# Substitutions in a minibinder against RatA

The surface covered on the ribosome association toxin RatA, from Gammaproteobacteria, consisted of a largely hydrophobic helix and a neighboring stretch of strand and loop that offered a lysine and exposed backbone. All structures and binding changes described here were computed, not measured.

Target sequence: MSSINRSALVPYAAEQMYDLVNDIEAYPEFLPWCTAATVLARDPHAIRATLCLAKGALQQSFTTRNTLQAGRRIDMRLEAGPFQYLNGTWLFHPIGTQGCEVSLHLHFELAKGILGLAFGQVFKQLANSLVDAFCRRAEERYGTRRQC

Starting binder, 93 residues: MSEEEKRERSEELLEEAREILERIENTEDEDGRRFLRREFMEVAKELAIIPGVDFDMDTFEEFFREFVNDEDTSFEDIAELLRDLIEEFEDEQ

Structure prediction before any mutation:
Amino acid sequence: MSSINRSALVPYAAEQMYDLVNDIEAYPEFLPWCTAATVLARDPHAIRATLCLAKGALQQSFTTRNTLQAGRRIDMRLEAGPFQYLNGTWLFHPIGTQGCEVSLHLHFELAKGILGLAFGQVFKQLANSLVDAFCRRAEERYGTRRQC
Amino acid sequence: MSEEEKRERSEELLEEAREILERIENTEDEDGRRFLRREFMEVAKELAIIPGVDFDMDTFEEFFREFVNDEDTSFEDIAELLRDLIEEFEDEQ
Repeated sequence: MSSINRSALVPYAAEQMYDLVNDIEAYPEFLPWCTAATVLARDPHAIRATLCLAKGALQQSFTTRNTLQAGRRIDMRLEAGPFQYLNGTWLFHPIGTQGCEVSLHLHFELAKGILGLAFGQVFKQLANSLVDAFCRRAEERYGTRRQC
Repeated sequence: MSEEEKRERSEELLEEAREILERIENTEDEDGRRFLRREFMEVAKELAIIPGVDFDMDTFEEFFREFVNDEDTSFEDIAELLRDLIEEFEDEQ
């Protein structure tokens, strides 16, 4: 079992950060190794989406069902992909009127085999960088803001 | 090759891979580390050819080359991946 837990304090509202994370089709524009993102189905409470990750000759896709609590939380469950399981949670906690704490919690186990090991390293590197990547994307979209 | 011959060859290659990884972990010189990583991959490719297991080592080697050259990849990440690869081969025996 592998776990990733990352958080950051950002000078953007929780709703702004939620909107960036929930804009799954934009991921290939700024996430490293993400070459495609397709929304298969969407309603106000859920999104099904497939991401394609590639590094070198390695190319793998996975599909999640995401349950939405607008502006506050995104829960992710694996539907298909090279995992035995994947569960994740994004949390967006308001801090004052202009900031929030963005948190990512992932729990997963990779599929067996040496390509599962390779994919696992790509996924771990991406997942560990996700919070920072969204923070940089927020600066691009909403402008640079100073903290302290 | 008989099942016993496959097992004996696999054990020899696994021991060689473990020794190379130990040398990698005890080497500080980057040229030495690069040489040892190439030697490790040659042993791993030979392990993958032993009948009964179908590993795509060509894809893994191309991935590994990019992985080791990535700025965000630490030496500890590389050592952990190589250790996990040995364990994967051990589990397939």

The binder met this surface with its third and fourth helices, while Asp70 and Thr73, in the loop between them, made a salt bridge to target Lys55 and a hydrogen bond to target Gln125, respectively. Each trial altered the baseline, meaning the best binder up to that point.

## Trial 1: Methionine in place of Phe60

With methionine in place of Phe60, the predicted interface was far worse than the baseline's. On the third helix, the phenylalanine had rested against target Ile114 and Ala118. The variant could not be placed reliably and was dropped. Methionine is hydrophobic but flexible, so the site may have needed the ring's rigid shape.

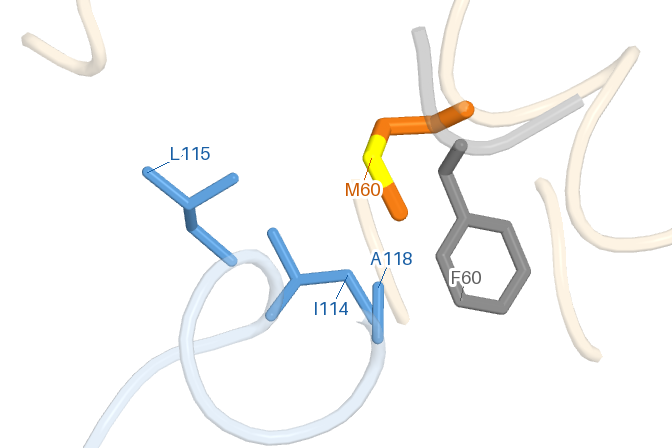
Methionine (orange) in place of Phe60 (gray), with target Ile114, Leu115 and Ala118 (blue). Here and below, any dashes link polar atoms that lie close in one sampled model; a bond that most other predictions lack is treated as absent in the text.

## Trial 2: Glycine in place of Phe67

Predicted affinity fell sharply with glycine in place of Phe67, and the baseline stood. This third-helix ring had lain against target Gln121 and Gln125. Glycine removes the side chain and tends to destabilize helices, and either effect could explain why no dependable binding arrangement emerged.

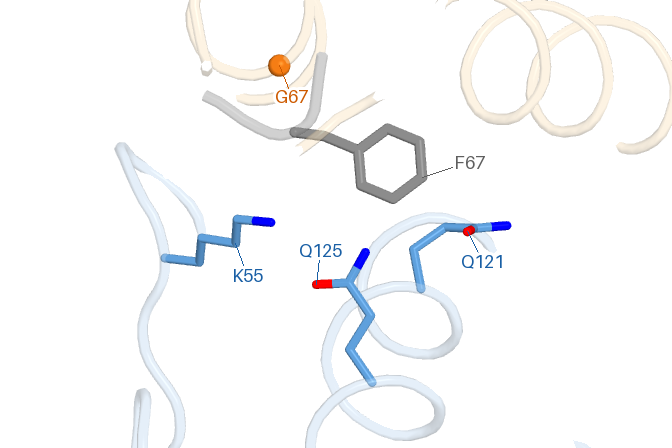
Glycine in place of Phe67, with target Lys55, Gln121 and Gln125.

## Trial 3: Proline in place of Glu62, leucine in place of Phe63

Proline in place of Glu62 and leucine in place of Phe63 yielded a much looser predicted binder, which was discarded. From the third helix, Glu62 had touched target Ala57, while Phe63 had spanned target Lys55, Leu58, Ala118 and Val122. Proline made no lasting contact, and leucine only grazed the surface. Binder Thr59 also lost target Ala57 and Leu115. Helix distortion, loss of the ring or both may have been responsible.

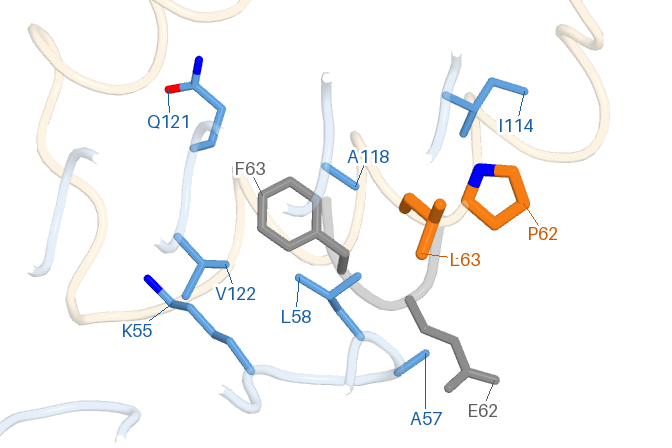
Proline in place of Glu62 and leucine in place of Phe63, with target residues including Lys55, Ala57, Leu58 and Ala118.

## Trial 4: Leucine in place of Asp56, methionine in place of Leu85

Incorporating leucine in place of Asp56 and methionine in place of Leu85 was predicted to reduce affinity greatly, and neither was kept. Asp56, on the third helix, had brushed target Leu115, while Leu85, on the fourth, had nestled against target Ile114 and Leu117. The variant's placement was uncertain, and the two effects could not be separated.

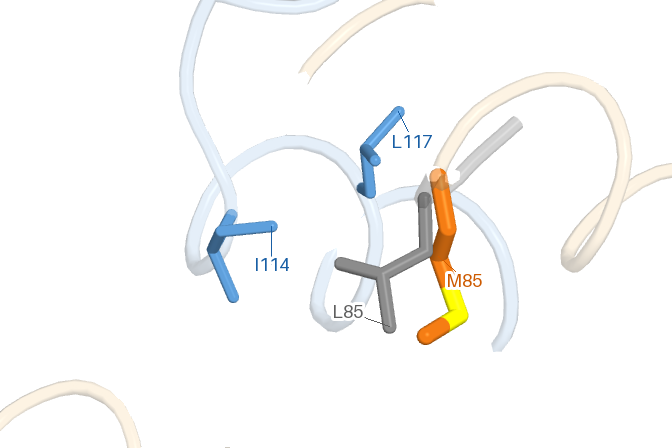
Methionine in place of Leu85, with target Ile114 and Leu117.

## Trial 5: Methionine in place of Phe63

The modelled interface with methionine in place of Phe63 was far poorer, leaving the baseline unchanged. No convincing complex emerged. Because this substitution came alone, it suggested more directly than trial 3 that a broad ring suited the gap between the target's strand residues, Lys55 and Leu58, and its helix.

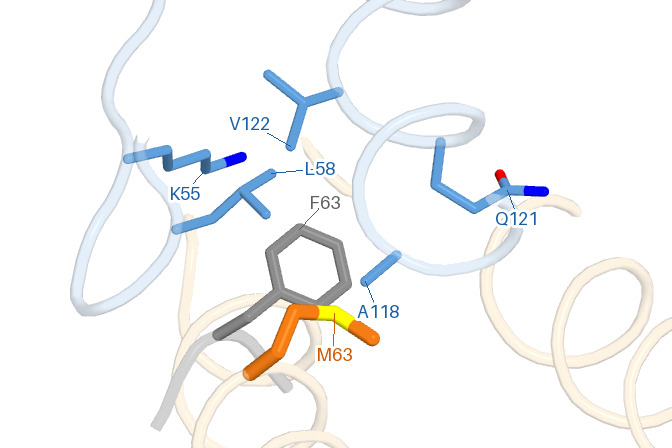
Methionine in place of Phe63, with target Lys55, Leu58, Ala118, Gln121 and Val122.

## Trial 6: Histidine in place of Phe60, glutamine in place of Asp84

Computed affinity dropped steeply with histidine in place of Phe60 and glutamine in place of Asp84, so both were set aside. Asp84, on the fourth helix, had leaned on target Leu117, but the new contacts could not be established. A polar ring plausibly suited target Ile114 and Ala118 less well than phenylalanine did, although the glutamine may also have contributed.

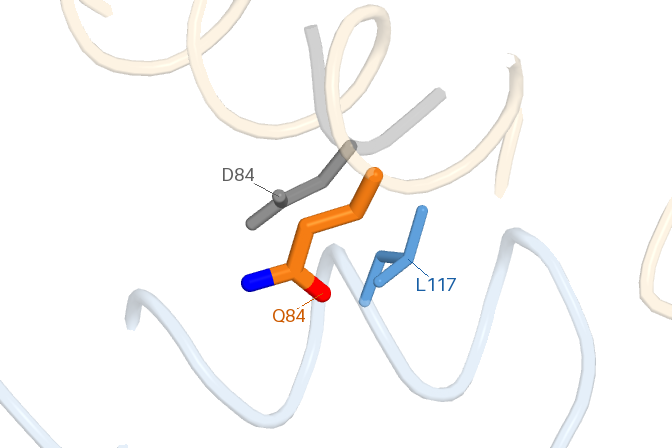
Glutamine in place of Asp84, with target Leu117 and the variant overlaid on the earlier design's pose.

## Trial 7: Isoleucine in place of Val43, glutamine in place of Asp56

Isoleucine in place of Val43 and glutamine in place of Asp56 gave a tighter predicted binder, which became the baseline. Position 43, on the second helix, had no consistent target contact before or after. Gln56 settled against target Ile114 and Leu115, where aspartate had only skimmed the latter. A longer, uncharged side chain probably fitted this hydrophobic patch better, though neither substitution was tested alone.

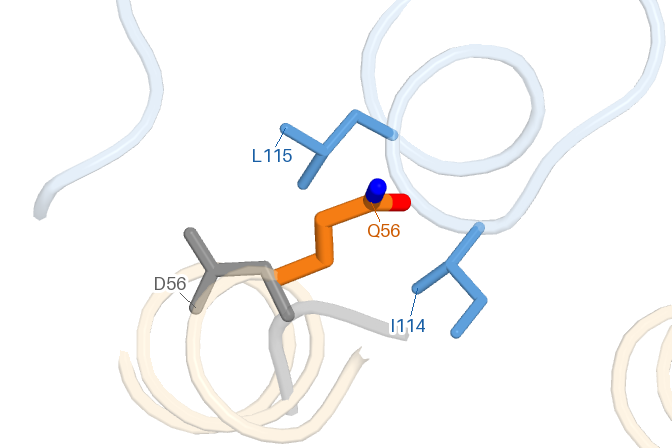
Glutamine in place of Asp56, with target Ile114 and Leu115.

## Trial 8: Histidine in place of Glu88

Introducing histidine in place of Glu88 was predicted to leave affinity about the same, and glutamate stayed. From the fourth helix, it had hydrogen-bonded to the backbone of target Gly113 and touched target Leu117. Histidine gave up both interactions but lay against target Gly113 and Ile114, so new packing may have offset the loss.

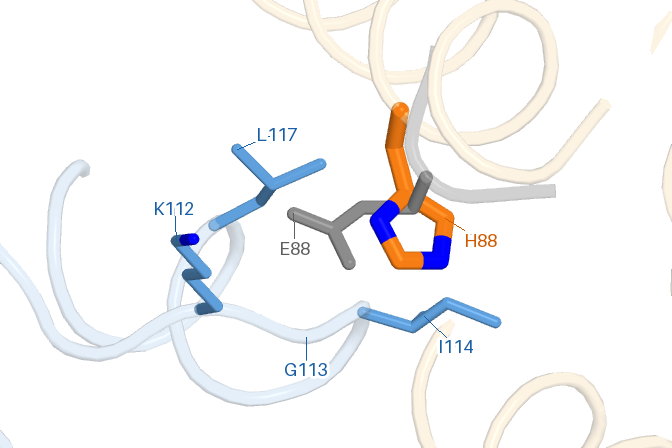
Histidine in place of Glu88, with target Lys112, Gly113, Ile114 and Leu117.

## Trial 9: Isoleucine in place of Thr59

The computed interface with isoleucine in place of Thr59 was better than the baseline's, and the substitution was carried forward. This third-helix position kept target Ala57 and Leu115 and now reached target Leu58, while binder Phe63 gained target Gln121. Isoleucine preserves threonine's branching but trades its hydroxyl for a larger hydrocarbon group, which likely filled these nonpolar surroundings more fully.

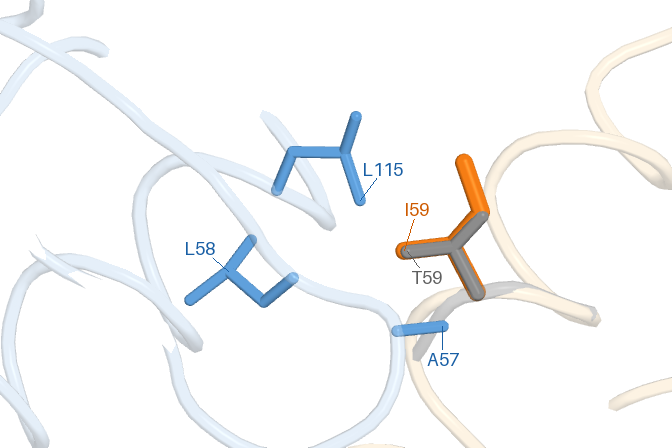
Isoleucine in place of Thr59, with target Ala57, Leu58 and Leu115.

## Trial 10: Alanine in place of Glu62, glutamate in place of Phe67

Expected affinity was greatly diminished with alanine in place of Glu62 and glutamate in place of Phe67, and the pair was dropped. Glu67 formed a salt bridge with target Lys55 and a hydrogen bond with target Gln125. However, Ala62 scarcely reached target Ala57, binder Ile59 lost target Leu58, and binder Phe63 and Glu66 lost target Lys55. The new polar bonds apparently could not repay the lost packing.

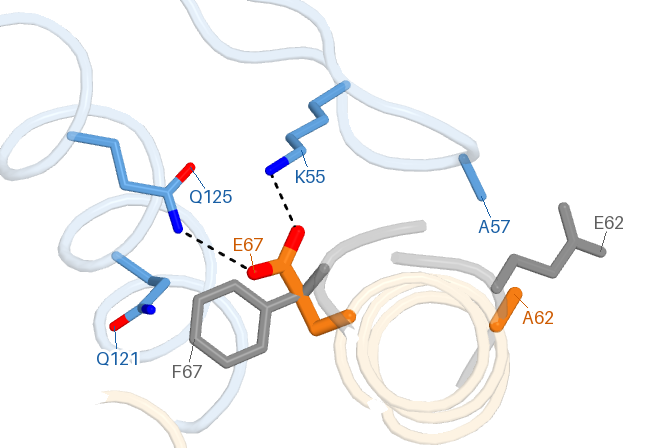
Alanine in place of Glu62 and glutamate in place of Phe67, with target Lys55, Ala57, Gln121 and Gln125.

## Trial 11: Histidine in place of Glu66

Histidine in place of Glu66 produced a far weaker predicted binder and was not kept. The third-helix glutamate had lain along target Lys55 and Gly56, hydrogen-bonding to the glycine's backbone. Losing that bond or the negative charge near the lysine may have mattered in this design, but the variant's position was too uncertain to tell.

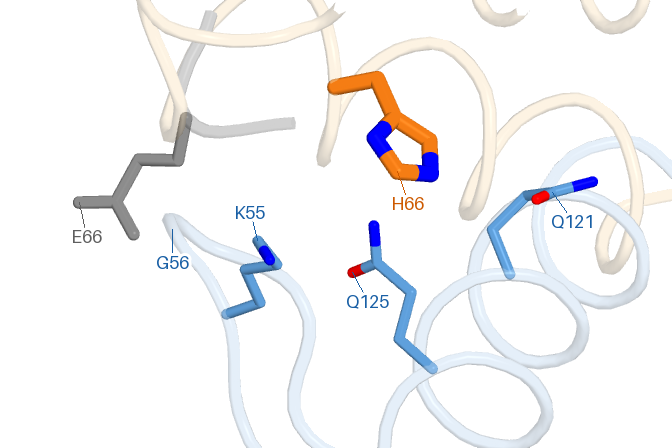
Histidine in place of Glu66, overlaid on the earlier design's pose, with target Lys55, Gly56, Gln121 and Gln125.

## Trial 12: Lysine in place of Gln56

Putting lysine in place of Gln56 was predicted to cut affinity sharply, so glutamine remained. Both side chains touched target Leu115, and binder Phe67 gained target Lys55. However, binder Val53 and Phe89, which by now met target Ile114 in the baseline, both lost it. A charge beside the hydrophobic patch may have disturbed the surrounding fit.

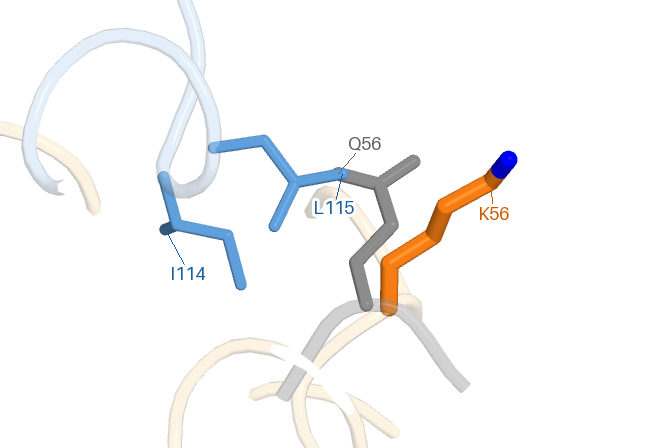
Lysine in place of Gln56, with target Ile114 and Leu115.

## Trial 13: Aspartate in place of Glu62

With aspartate in place of Glu62, the predicted interface improved, giving a new baseline. Aspartate kept the contact with target Ala57 and added a hydrogen bond to its backbone, although binder Leu81 lost target Leu117. Shortening the side chain by one carbon probably positioned the same acidic group better against the target's loop.

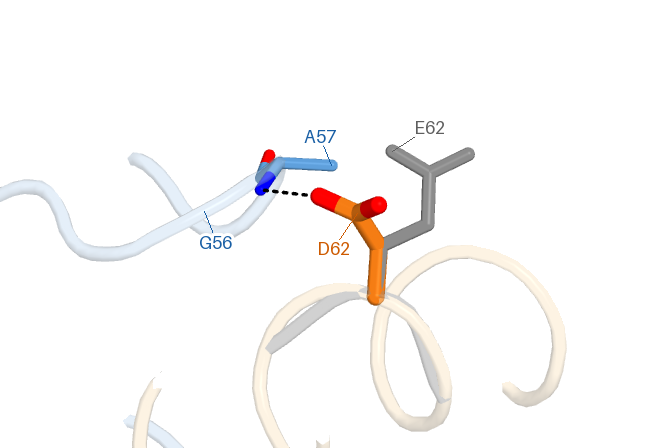
Aspartate in place of Glu62, with target Gly56 and Ala57.

## Trial 14: Histidine in place of Glu66, alongside Asp62

Modelled affinity fell far below the updated baseline's with histidine in place of Glu66, and the variant was discarded. Either residue touched target Lys55, so the visible differences lay elsewhere. Binder Val53 and Met57 lost target Ile114, and target Leu117 lost binder Glu88 while regaining binder Leu81. This suggested a poorer seating on the target's helix.

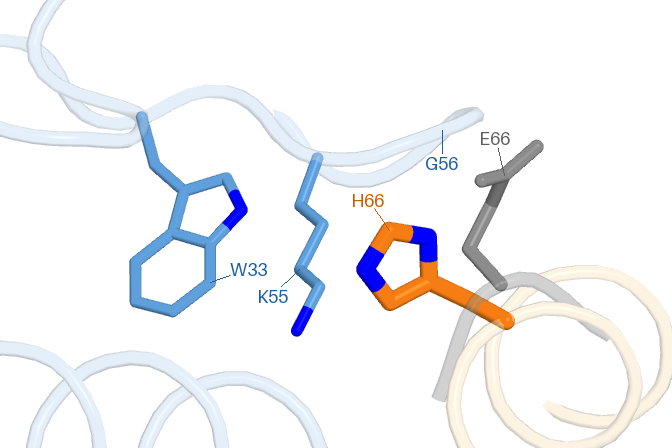
Histidine in place of Glu66, with target Trp33, Lys55 and Gly56.

## Trial 15: Histidine in place of Glu66, valine in place of Ile78

Histidine in place of Glu66 and valine in place of Ile78 yielded a binder predicted to be about equivalent to the baseline, which was retained. His66 touched target Lys55 and Gly56, and binder Gln56 regained target Ile114. Neither residue at position 78, on the fourth helix, steadily met the target. Comparison with trial 14 suggested that valine offset histidine's cost indirectly, perhaps through helix packing, though the contacts did not show how.

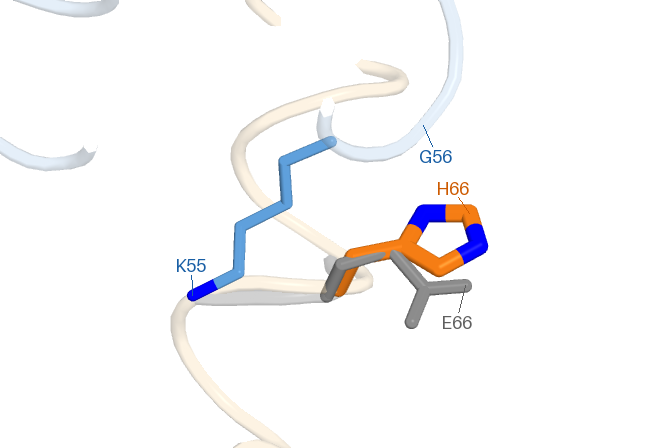
Histidine in place of Glu66, with target Lys55 and Gly56.

## Trial 16: Lysine in place of Gln56, alongside Asp62

Incorporating lysine in place of Gln56 was again predicted to reduce affinity greatly, and the baseline held. Contact with target Leu115 survived, and binder Asp91 gained a salt bridge to target Lys112. Yet binder Val53 and Phe89 once more lost target Ile114, strengthening the inference that this packing outweighed an added peripheral charge pair.

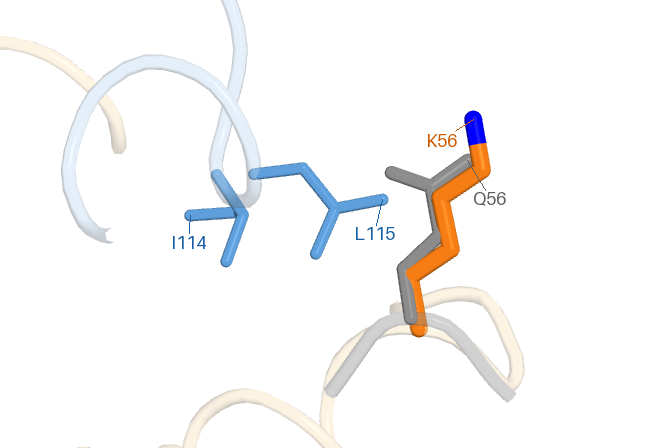
Lysine in place of Gln56, with target Ile114 and Leu115.

## Trial 17: Aspartate in place of Glu66, lysine in place of Phe89

The computed interface with aspartate in place of Glu66 and lysine in place of Phe89 was far worse, and neither was adopted. Glu66 had touched target Lys55, and Phe89, on the fourth helix, had covered target Ile114. No trustworthy arrangement was found. Shorter reach at position 66 or a charge replacing the hydrophobic ring could each have contributed.

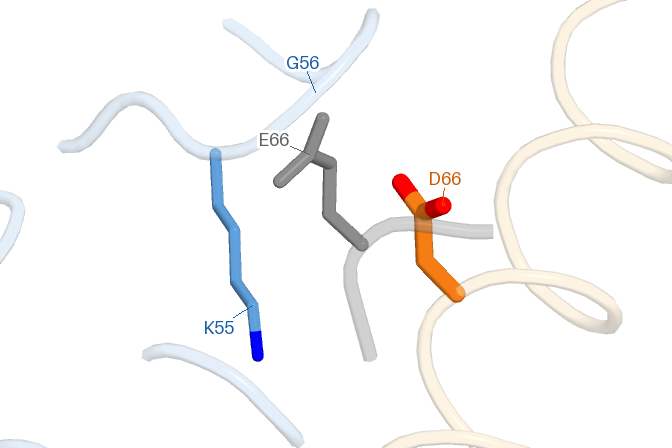
Aspartate in place of Glu66, with target Lys55 and Gly56.

## The final design

The best design came from trial 13 and was predicted to bind far better than the start. It carried isoleucine in place of Val43, glutamine in place of Asp56, isoleucine in place of Thr59 and aspartate in place of Glu62.

Final sequence: MSEEEKRERSEELLEEAREILERIENTEDEDGRRFLRREFMEIAKELAIIPGVDFQMDIFEDFFREFVNDEDTSFEDIAELLRDLIEEFEDEQ

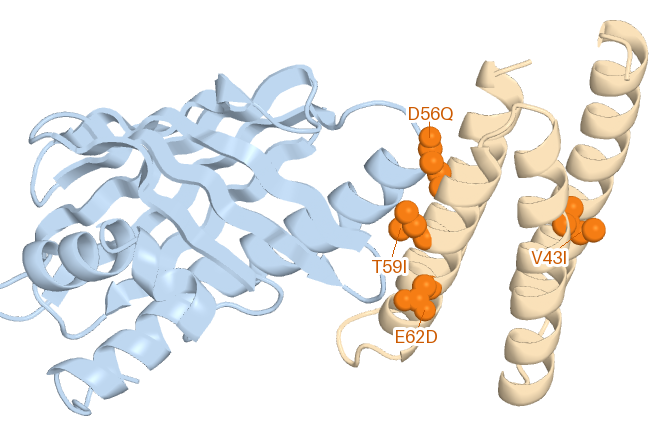
The whole final complex, with the target pale blue, the binder pale orange and side chains that differ from the start as orange spheres.

## What RatA wanted from a binder

The predictions favored an aromatic center on the binder's third helix: Phe60 against target Ile114 and Ala118, Phe63 bridging the target's strand and helix, and Phe67 against target Gln121 and Gln125. Binder Val53, Met57, Leu85 and Phe89 completed the hydrophobic cover around target Ile114.

Around that center, they favored a branched hydrophobic side chain at binder position 59, a short acid at 62 that bonded to the target's backbone, and neutral glutamine at 56, though its gain came paired with Ile43. Glutamate was the safest choice at 66, where histidine was tolerated only alongside Val78, while position 88 accepted either residue.

The predictions argued against replacing the central rings, even with hydrophobic methionine, against lysine at binder position 56, and against gaining a salt bridge at the expense of hydrophobic packing.